The target is general transcription and DNA repair factor IIH subunit TFB5, from Saccharomycetales.

Target sequence: MLVASKGVLVQCDPSIKALIIQIDSSSSGIILEELDETHLLIQHDKVNFVKSELNRLLSKNIYNPFEEE

Starting nanobody, numbered sequentially rather than by an antibody scheme: EVQLVESGGGLVQAGGSLRLFCAASGFTVSNYIIAWLRQAPGKRREWVADIFLSGSTNYADSVKDRFTISRDNAKNTVSLQMNSLKPEDTAIYFCARAASPFILPPPGDESNYDYWGQGTQVTVSS

Backbone model:
């Protein structure tokens, strides 16, 4: 209980938030609370997993946030 | 080579305004999360504001409604407009690039940034 209540506030764009929600639906235990369009409370032990999953999904041509015009 | 160079700092009286600039080279600012952090004498570096790829902005409570972060993609710069300045805003101001372009976990955690400028001094006199 003590460790499980420990979350970190994570800032992200809305499209990235949606992807994190999708990751959480598959793995569970990542999102503690959805705060607003650009903020999530994420289990502190899952932050690096989320970074790794986002890198994997977005480098596979699902989304390329580096292209902007 | 990735570089960030801050400018625009100086001495200003309380209630005054100042605009800081962060010039980026070696990368396109609109493809990264860019943040401003500051370090007052004897204190830890603290997060001030950031701007995301979409243009979404976030602010520390202590500066909300007084500071505005913005991005000029044509000049590859990020700026911080600081209004209604207070003596407690006195600090060296740094711009930094987040290591992840996707998320910024606790923005005050310096390990979340991979490149930093050298900083620009802002001094607010009472």
């Amino acid at each position: 209980m003590l460790v499980a209540s420990k979350g970190v506030l994570v800032q992200c764009d809305p499209s990235i938030k949606a992807l994190i929600i999708q990751i959480d639906s598959s793995s569970s235990g990542i999102i503690l609370e959805e705060l607003d369009e650009t903020h999530l409370l994420i289990q502190h032990d899952k932050v690096n997993f989320v970074k790794s999953e986002l890198n994997r999904l977005l480098s596979k041509n699902i989304y390329n946030p580096f292209e902007e015009e | 080579e990735v570089q960030l160079v801050e400018s625009g700092g100086g001495l200003v009286q309380a209630g005054g305004s100042l605009r800081l600039f962060c010039a980026a080279s070696g990368f396109t600012v609109s493809n990264y999360i860019i943040a401003w952090l500051r370090q007052a004498p004897g204190k830890r570096r603290e997060w001030v504001a950031d701007i995301f790829l979409s243009g979404s902005t976030n602010y520390a409570d202590s500066v909300k409604d007084r500071f505005t972060i913005s991005r000029d993609n044509a000049k590859n710069t990020v700026s911080l407009q600081m209004n209604s300045l207070k003596p407690e805003d006195t600090a060296i101001y740094f711009c930094a690039r987040a290591a992840s372009p996707f998320i910024l976990p606790p923005p005050g955690d310096e390990s979340n940034y991979d490149y930093w400028g050298q900083g620009t001094q802002v001094t607010v006199s009472s």

All structures and binding effects here are computed predictions, and experiments might show something different.

## Mutant 1: I103P

What consequence does I103P, in the binder's CDR3, have for target engagement?

Prediction: Probably weaker engagement. Binder I103 rests against target V10 and K51, whereas proline only grazes target Q11. The pose shifts: binder F102 loses target I16 and N55, although binder P101 picks up target I16 and L58. Proline restricts the backbone and has no amide hydrogen to donate, so it may suit this stretch of the loop poorly. The starting design remains the parent.

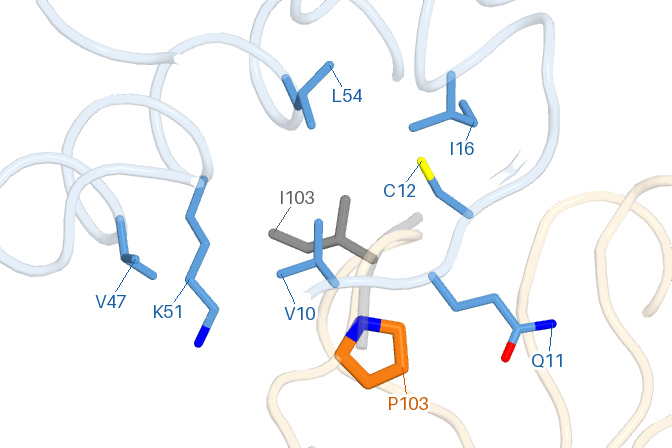
I103P near target V10, Q11 and K51, with the old side chain in gray, the new one in orange and target residues in blue. Throughout, dashed lines are the polar contacts of just the one model drawn; the text goes by what most predictions agree on, which may be fewer bonds.

## Mutant 2: L53I and F102L

What do L53I in CDR2 and F102L in CDR3 do to the strength of the complex?

Prediction: They weaken it. In the parent, binder L53 only brushes target D13, while binder F102 covers the helical target residues I16, L54, N55 and L58. The mutant cannot be placed reliably, so its contacts are unknown. Leucine may fit that largely hydrophobic patch less well, but either mutation could be responsible. Neither is kept.

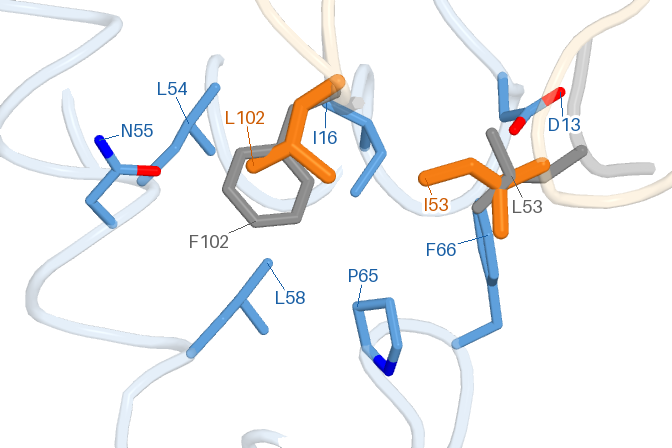
F102L and L53I, with target D13, I16, L54, N55 and L58.

## Mutant 3: S30L and S56R

How does S30L in CDR1 with S56R in CDR2 rate: helps, hurts or neutral?

Prediction: It helps. Binder S30 has no lasting contact, but L30 lies against target N64 and E67 and makes a backbone hydrogen bond to N64. Binder N31 and L53 also gain hydrogen bonds to that asparagine. Binder S56 only skims target D13 and T38, while the longer R56 settles against T38. The added contacts plausibly outweigh some lost packing on target Q11, though the credit cannot be divided between the mutations. This mutant becomes the parent.

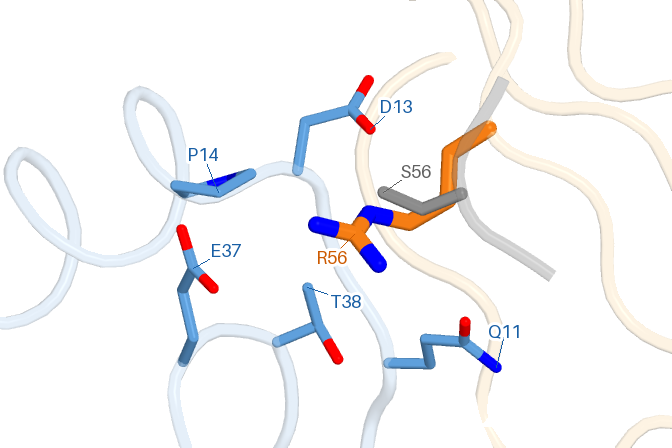
S56R, with target D13, P14, E37 and T38.

## Mutant 4: F102I

Does the CDR3 mutant F102I bind the target better or worse than the parent?

Prediction: Far better. Binder F102 lies across target I16, L54, N55 and L58, whereas I102 sits against target V10, C12 and K51 in a shifted pose. Binder P101 takes over target I16 and L54, and binder L53 gains a backbone hydrogen bond to target D13. Binder L30 and N31 give up their bonds to target N64.

The compact, branched isoleucine seems to fit between the target's strand and helices, letting two adjacent loop residues share the hydrophobic surface. F102I joins S30L and S56R in the parent.

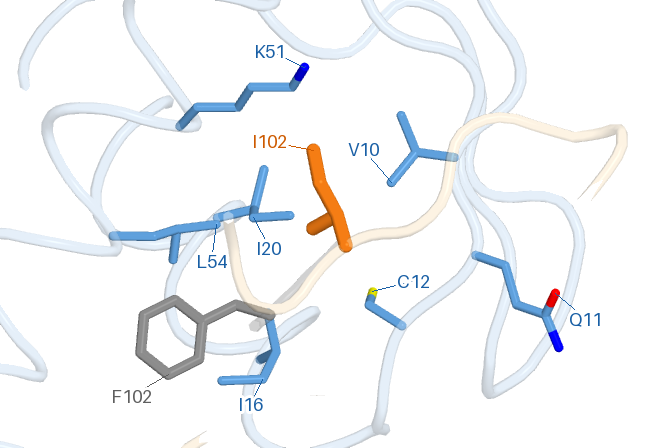
F102I among target V10, C12, I16, K51 and L54.

## Mutant 5: S54R

Does S54R, in CDR2, tend to improve or spoil binding?

Prediction: It tends to spoil it. Binder S54 nestles against target D13 and hydrogen bonds to it through both backbone and side chain. Arginine keeps the packing and the backbone bond but loses the side-chain bond, and it forms no salt bridge despite its charge. Its bulk may be the larger problem so close to this target loop. The parent keeps serine.

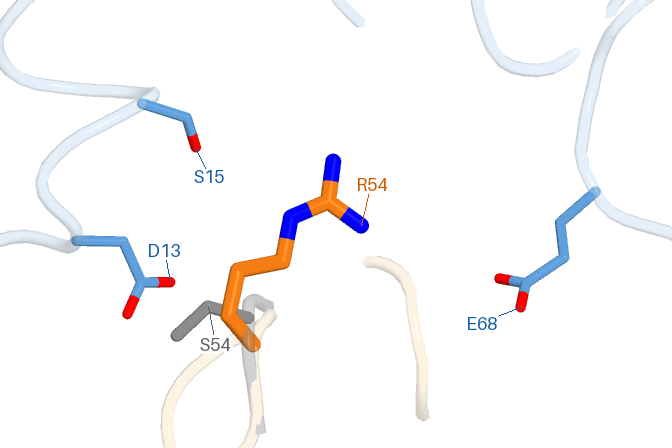
S54R, with target D13, S15 and E68.

## Mutant 6: L30N and I102D

Could L30N in CDR1 with I102D in CDR3 alter the interaction with the target?

Prediction: Yes, it likely weakens it greatly. No dependable pose emerges for the mutant. In the parent, binder L30 has no stable contact, while binder I102 meets target V10, C12 and K51. Burying a carboxylate against mostly nonpolar groups is costly, which makes I102D the likelier cause, although it is not tested alone. Both mutations are dropped.

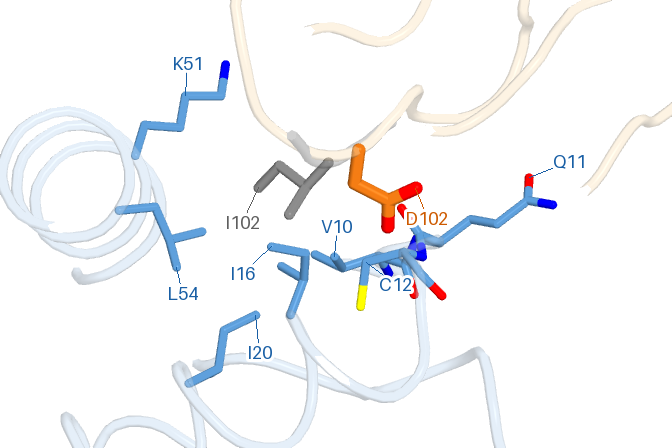
I102D laid onto the parent's pose, with target V10, C12, I16 and K51.

## Mutant 7: I103Q

What consequence does I103Q, in CDR3, have for target engagement?

Prediction: Probably weaker engagement. In the current pose, the backbone of binder I103 hydrogen bonds to the backbone of target Q11, and glutamine keeps that bond. The contacts therefore do not explain the loss. One possibility is that beta-branched isoleucine better supports the extended shape needed beside a target strand. The parent is unchanged.

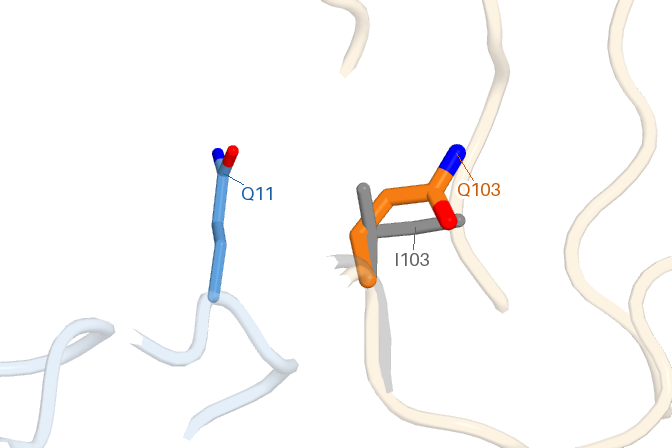
I103Q beside target Q11.

## Mutant 8: L104K

What does L104K, in CDR3, do to the strength of the complex?

Prediction: It weakens it severely. Binder L104 touches two target valines, V8 in a strand and V47 in a helix. With lysine, the binder has no trustworthy placement. Lysine offers some aliphatic surface, but its charged tip would probably shed water without finding a partner among the valines. Leucine stays.

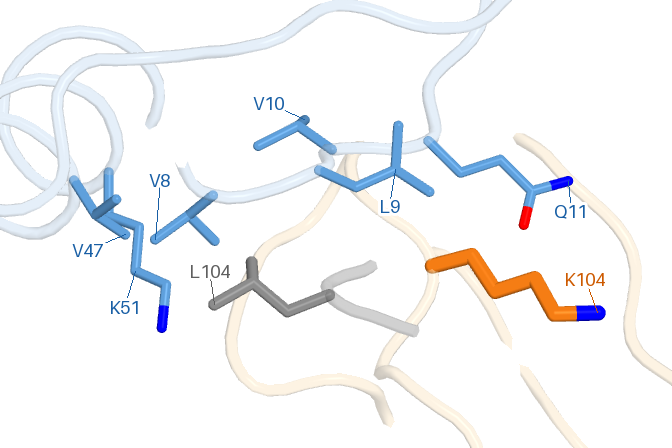
L104K laid onto the parent's pose, with target V8, V10, V47 and K51.

## Mutant 9: R56K and P101M

How does R56K in CDR2 with P101M in CDR3 rate: helps, hurts or neutral?

Prediction: It hurts. Binder R56 contacts target P14 and T38, and lysine retains only T38. Binder P101 contacts target I16, L54 and L58, and methionine loses L54. Nearby, binder I102 loses target C12 and binder L104 trades target V8 for V10, while binder N58 gains a hydrogen bond to target Q11. Flexible methionine may seat the loop less well than proline, but the two mutations are not separated. Neither goes forward.

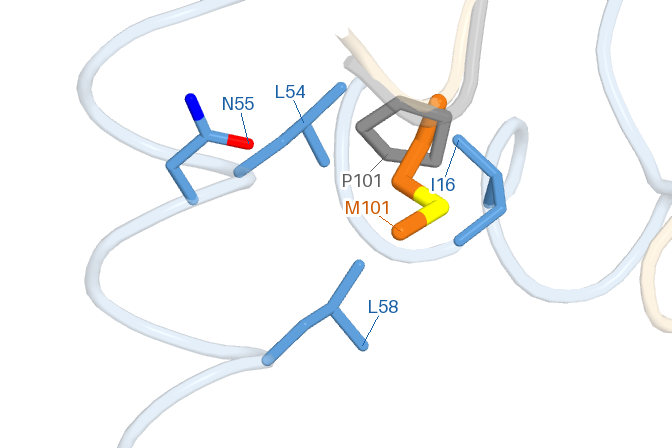
P101M, with target I16, L54, N55 and L58.

## Mutant 10: P105Y

Does the CDR3 mutant P105Y bind the target better or worse than the parent?

Prediction: Better; modelled binding improves. Binder P105 simply leans on target L9. Tyrosine keeps that contact and adds a backbone-to-backbone hydrogen bond with L9, packing against target H39, and hydrogen bonds to target Q11 and H39. Binder N58 also bonds to target Q11, and binder L104 reaches target K51.

Replacing proline supplies an amide hydrogen as well as a new side chain, so the gain may come from longer backbone pairing with the target strand. P105Y enters the parent.

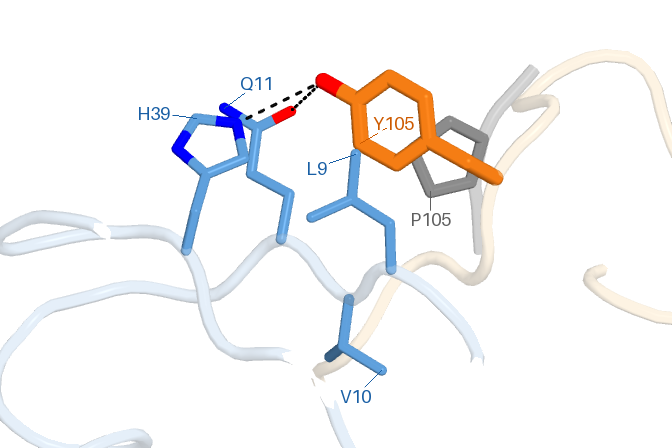
P105Y, with target L9, V10, Q11 and H39.

## Mutant 11: I103P

In the present parent, does I103P in CDR3 tend to improve or spoil binding?

Prediction: It tends to spoil it badly. Binder I103 pairs with the backbone of target Q11, while proline makes only glancing contact with target L9 and Q11. Binder Y105 also loses its hydrogen bonds to target Q11 and H39, and binder L104 leaves target V8, although binder I102 gains target L54. The penalty is larger than in mutant 1, plausibly because proline now interrupts a run of strand pairing. The mutation is discarded.

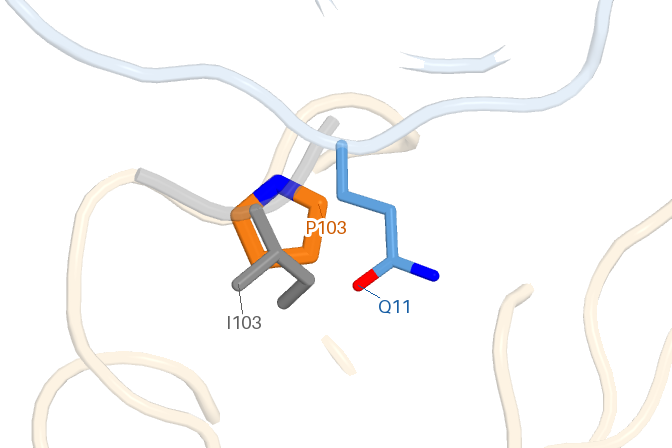
I103P beside target Q11.

## Mutant 12: L53Y and S54H

Could L53Y with S54H, both in CDR2, alter the interaction with the target?

Prediction: Yes, it likely weakens it. Binder L53 and S54 both hold target D13 through backbone hydrogen bonds, with the serine hydroxyl also bonding. In the mutant, Y53 lies against target F66, and H54 still touches D13 but bonds to target S15. The new contacts apparently do not repay the lost bonds around the aspartate, though neither mutation can be blamed alone. The parent stands.

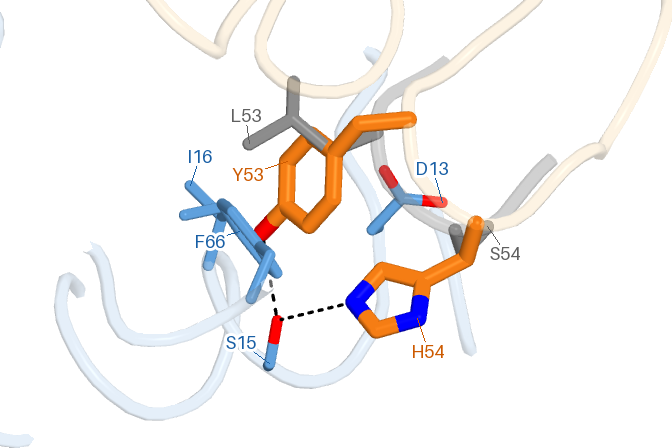
L53Y and S54H, with target D13, S15, I16 and F66.

## Mutant 13: R56S

What consequence does R56S, restoring the original CDR2 residue, have for target engagement?

Prediction: Probably no change. Binder R56 forms a salt bridge with target E37 and rests on target T38, while serine merely brushes target D13. A salt bridge can be worth little once the costs of displacing water and fixing a long side chain are paid, which may be the case here. The parent retains R56.

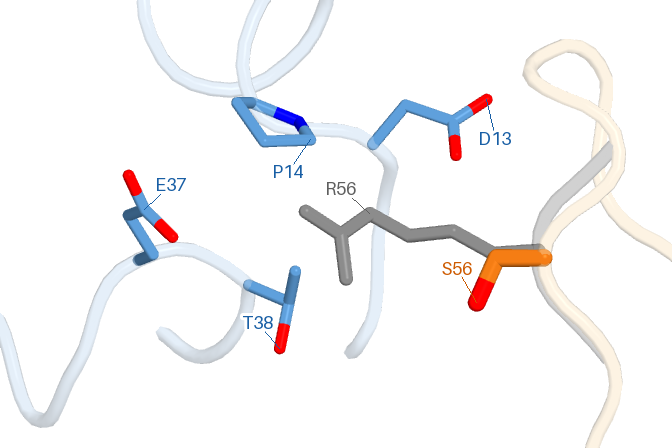
R56S, with target D13, P14, E37 and T38.

## Mutant 14: S100T

What does S100T, in CDR3, do to the strength of the complex?

Prediction: Nothing notable. Serine and threonine both sit against target K51, although binder I102 loses its contact with that lysine in the mutant. The extra methyl group appears to be accommodated without adding anything useful. S100 stays in the parent.

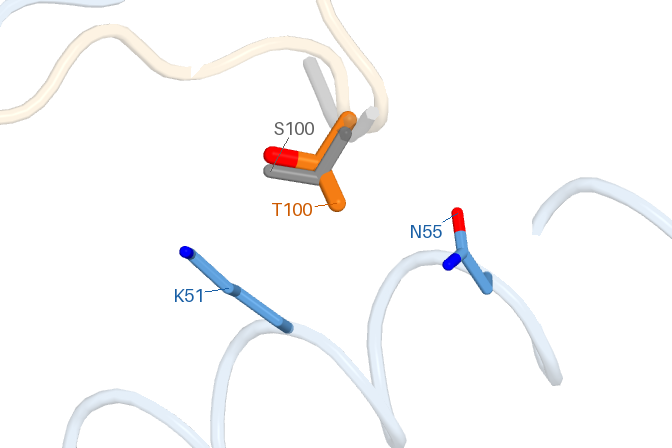
S100T, with target K51 and N55.

## Mutant 15: Y105G

How does Y105G, in CDR3, rate: helps, hurts or neutral?

Prediction: Neutral. Glycine gives up the tyrosine's packing on target L9 and H39 and its hydrogen bonds to target Q11 and H39, and binder I102 loses target K51. The backbone bond with target L9 survives. Since the whole side chain can go, the benefit of P105Y probably comes mainly from removing proline and freeing the backbone to pair. The parent keeps Y105.

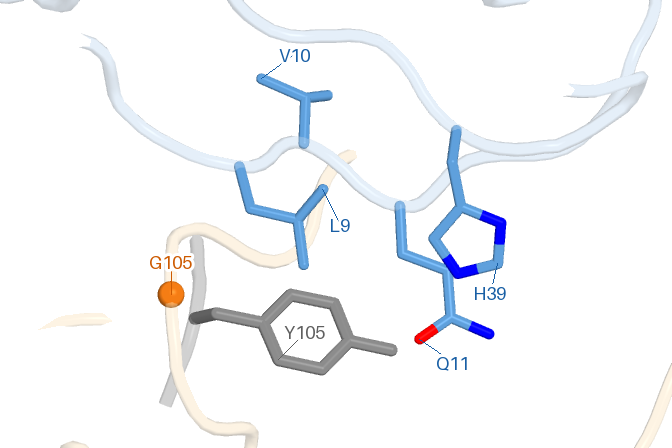
Y105G, with target L9, V10, Q11 and H39.

## Mutant 16: T28N and Y105F

With T28N in CDR1 and Y105F in CDR3, does the mutant bind better or worse than the parent?

Prediction: Neither; it is about the same. Binder position 28 makes no persistent contact with either side chain. Binder F105 lacks the hydroxyl that bonds to target Q11 and H39, but it lies against both and against target L9, whose backbone it still pairs with. This again suggests that the hydroxyl is dispensable. Neither mutation is adopted.

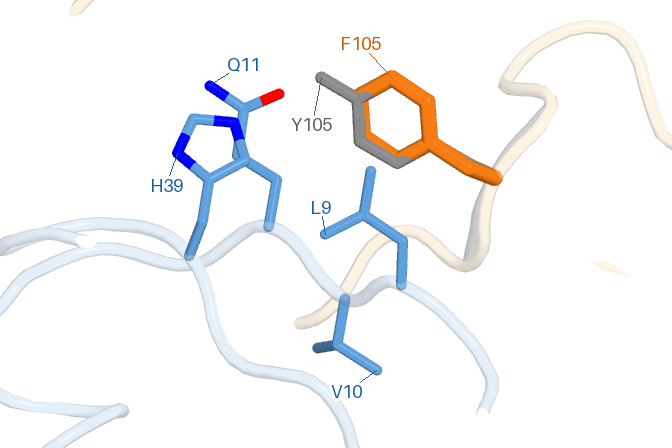
Y105F, with target L9, V10, Q11 and H39.

## Mutant 17: S54N and Y105I

Do S54N in CDR2 and Y105I in CDR3 tend to improve or spoil binding?

Prediction: They seem to do neither. Binder N54 loses serine's side-chain bond to target D13 but keeps the backbone bond and packing. Binder I105 keeps its backbone bond and packing with target L9 while losing target Q11 and H39, and binder L104 loses target K51. Unless the mutations offset each other, backbone bonds appear to matter more than side-chain bonds at both sites. The parent is unchanged.

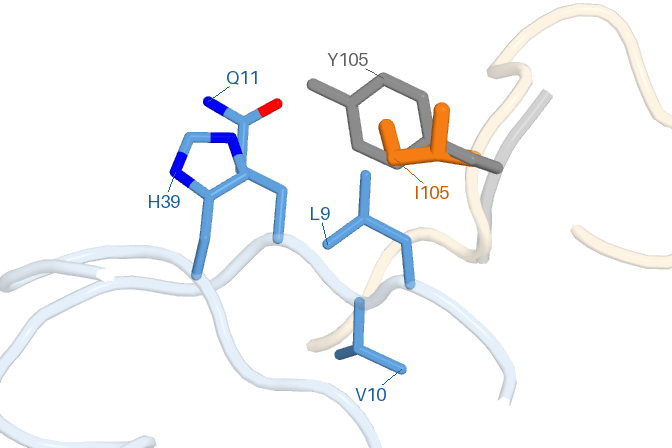
Y105I, with target L9, V10, Q11 and H39.

## What this target wants

The best design overall is mutant 10, carrying S30L, S56R, F102I and P105Y. It is predicted to bind far better than the starting nanobody, with a confidently modelled interface.

Final sequence: EVQLVESGGGLVQAGGSLRLFCAASGFTVLNYIIAWLRQAPGKRREWVADIFLSGRTNYADSVKDRFTISRDNAKNTVSLQMNSLKPEDTAIYFCARAASPIILYPPGDESNYDYWGQGTQVTVSS

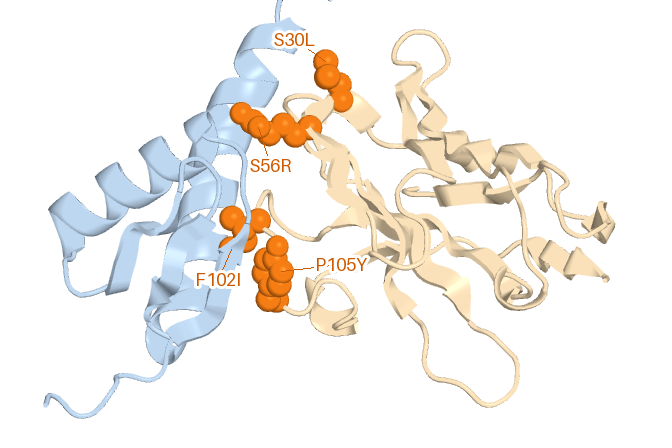
The final complex, with the target in pale blue, the binder in pale orange and the side chains that differ from the start as orange spheres.

The predictions favor a CDR3 that combines hydrophobic packing with backbone pairing. Binder P101 covers target I16, L54 and L58, binder I102 fits against target V10, C12 and K51, and binder L104 meets target V8, V47 and K51. Compact aliphatic side chains suit these positions, with isoleucine strongly preferred to phenylalanine at 102. Both mutants that place a charge at 102 or 104 fare far worse.

Binder positions 103 and 105 pair with the backbones of target Q11 and L9, so the predictions argue against proline at either. Position 103 also prefers isoleucine to glutamine, while 105 accepts tyrosine, phenylalanine, isoleucine or even glycine.

In CDR2, binder F52 lies along target Q11 to D13 and binder N58 bonds to target Q11, though neither is varied. The predictions favor keeping the backbone bonds from binder positions 53 and 54 to target D13, with a small polar residue at 54, such as serine or asparagine, over a bulky one. The salt bridge at binder position 56 appears optional, position 100 takes serine or threonine, and L30 has no steady contact in the final pose.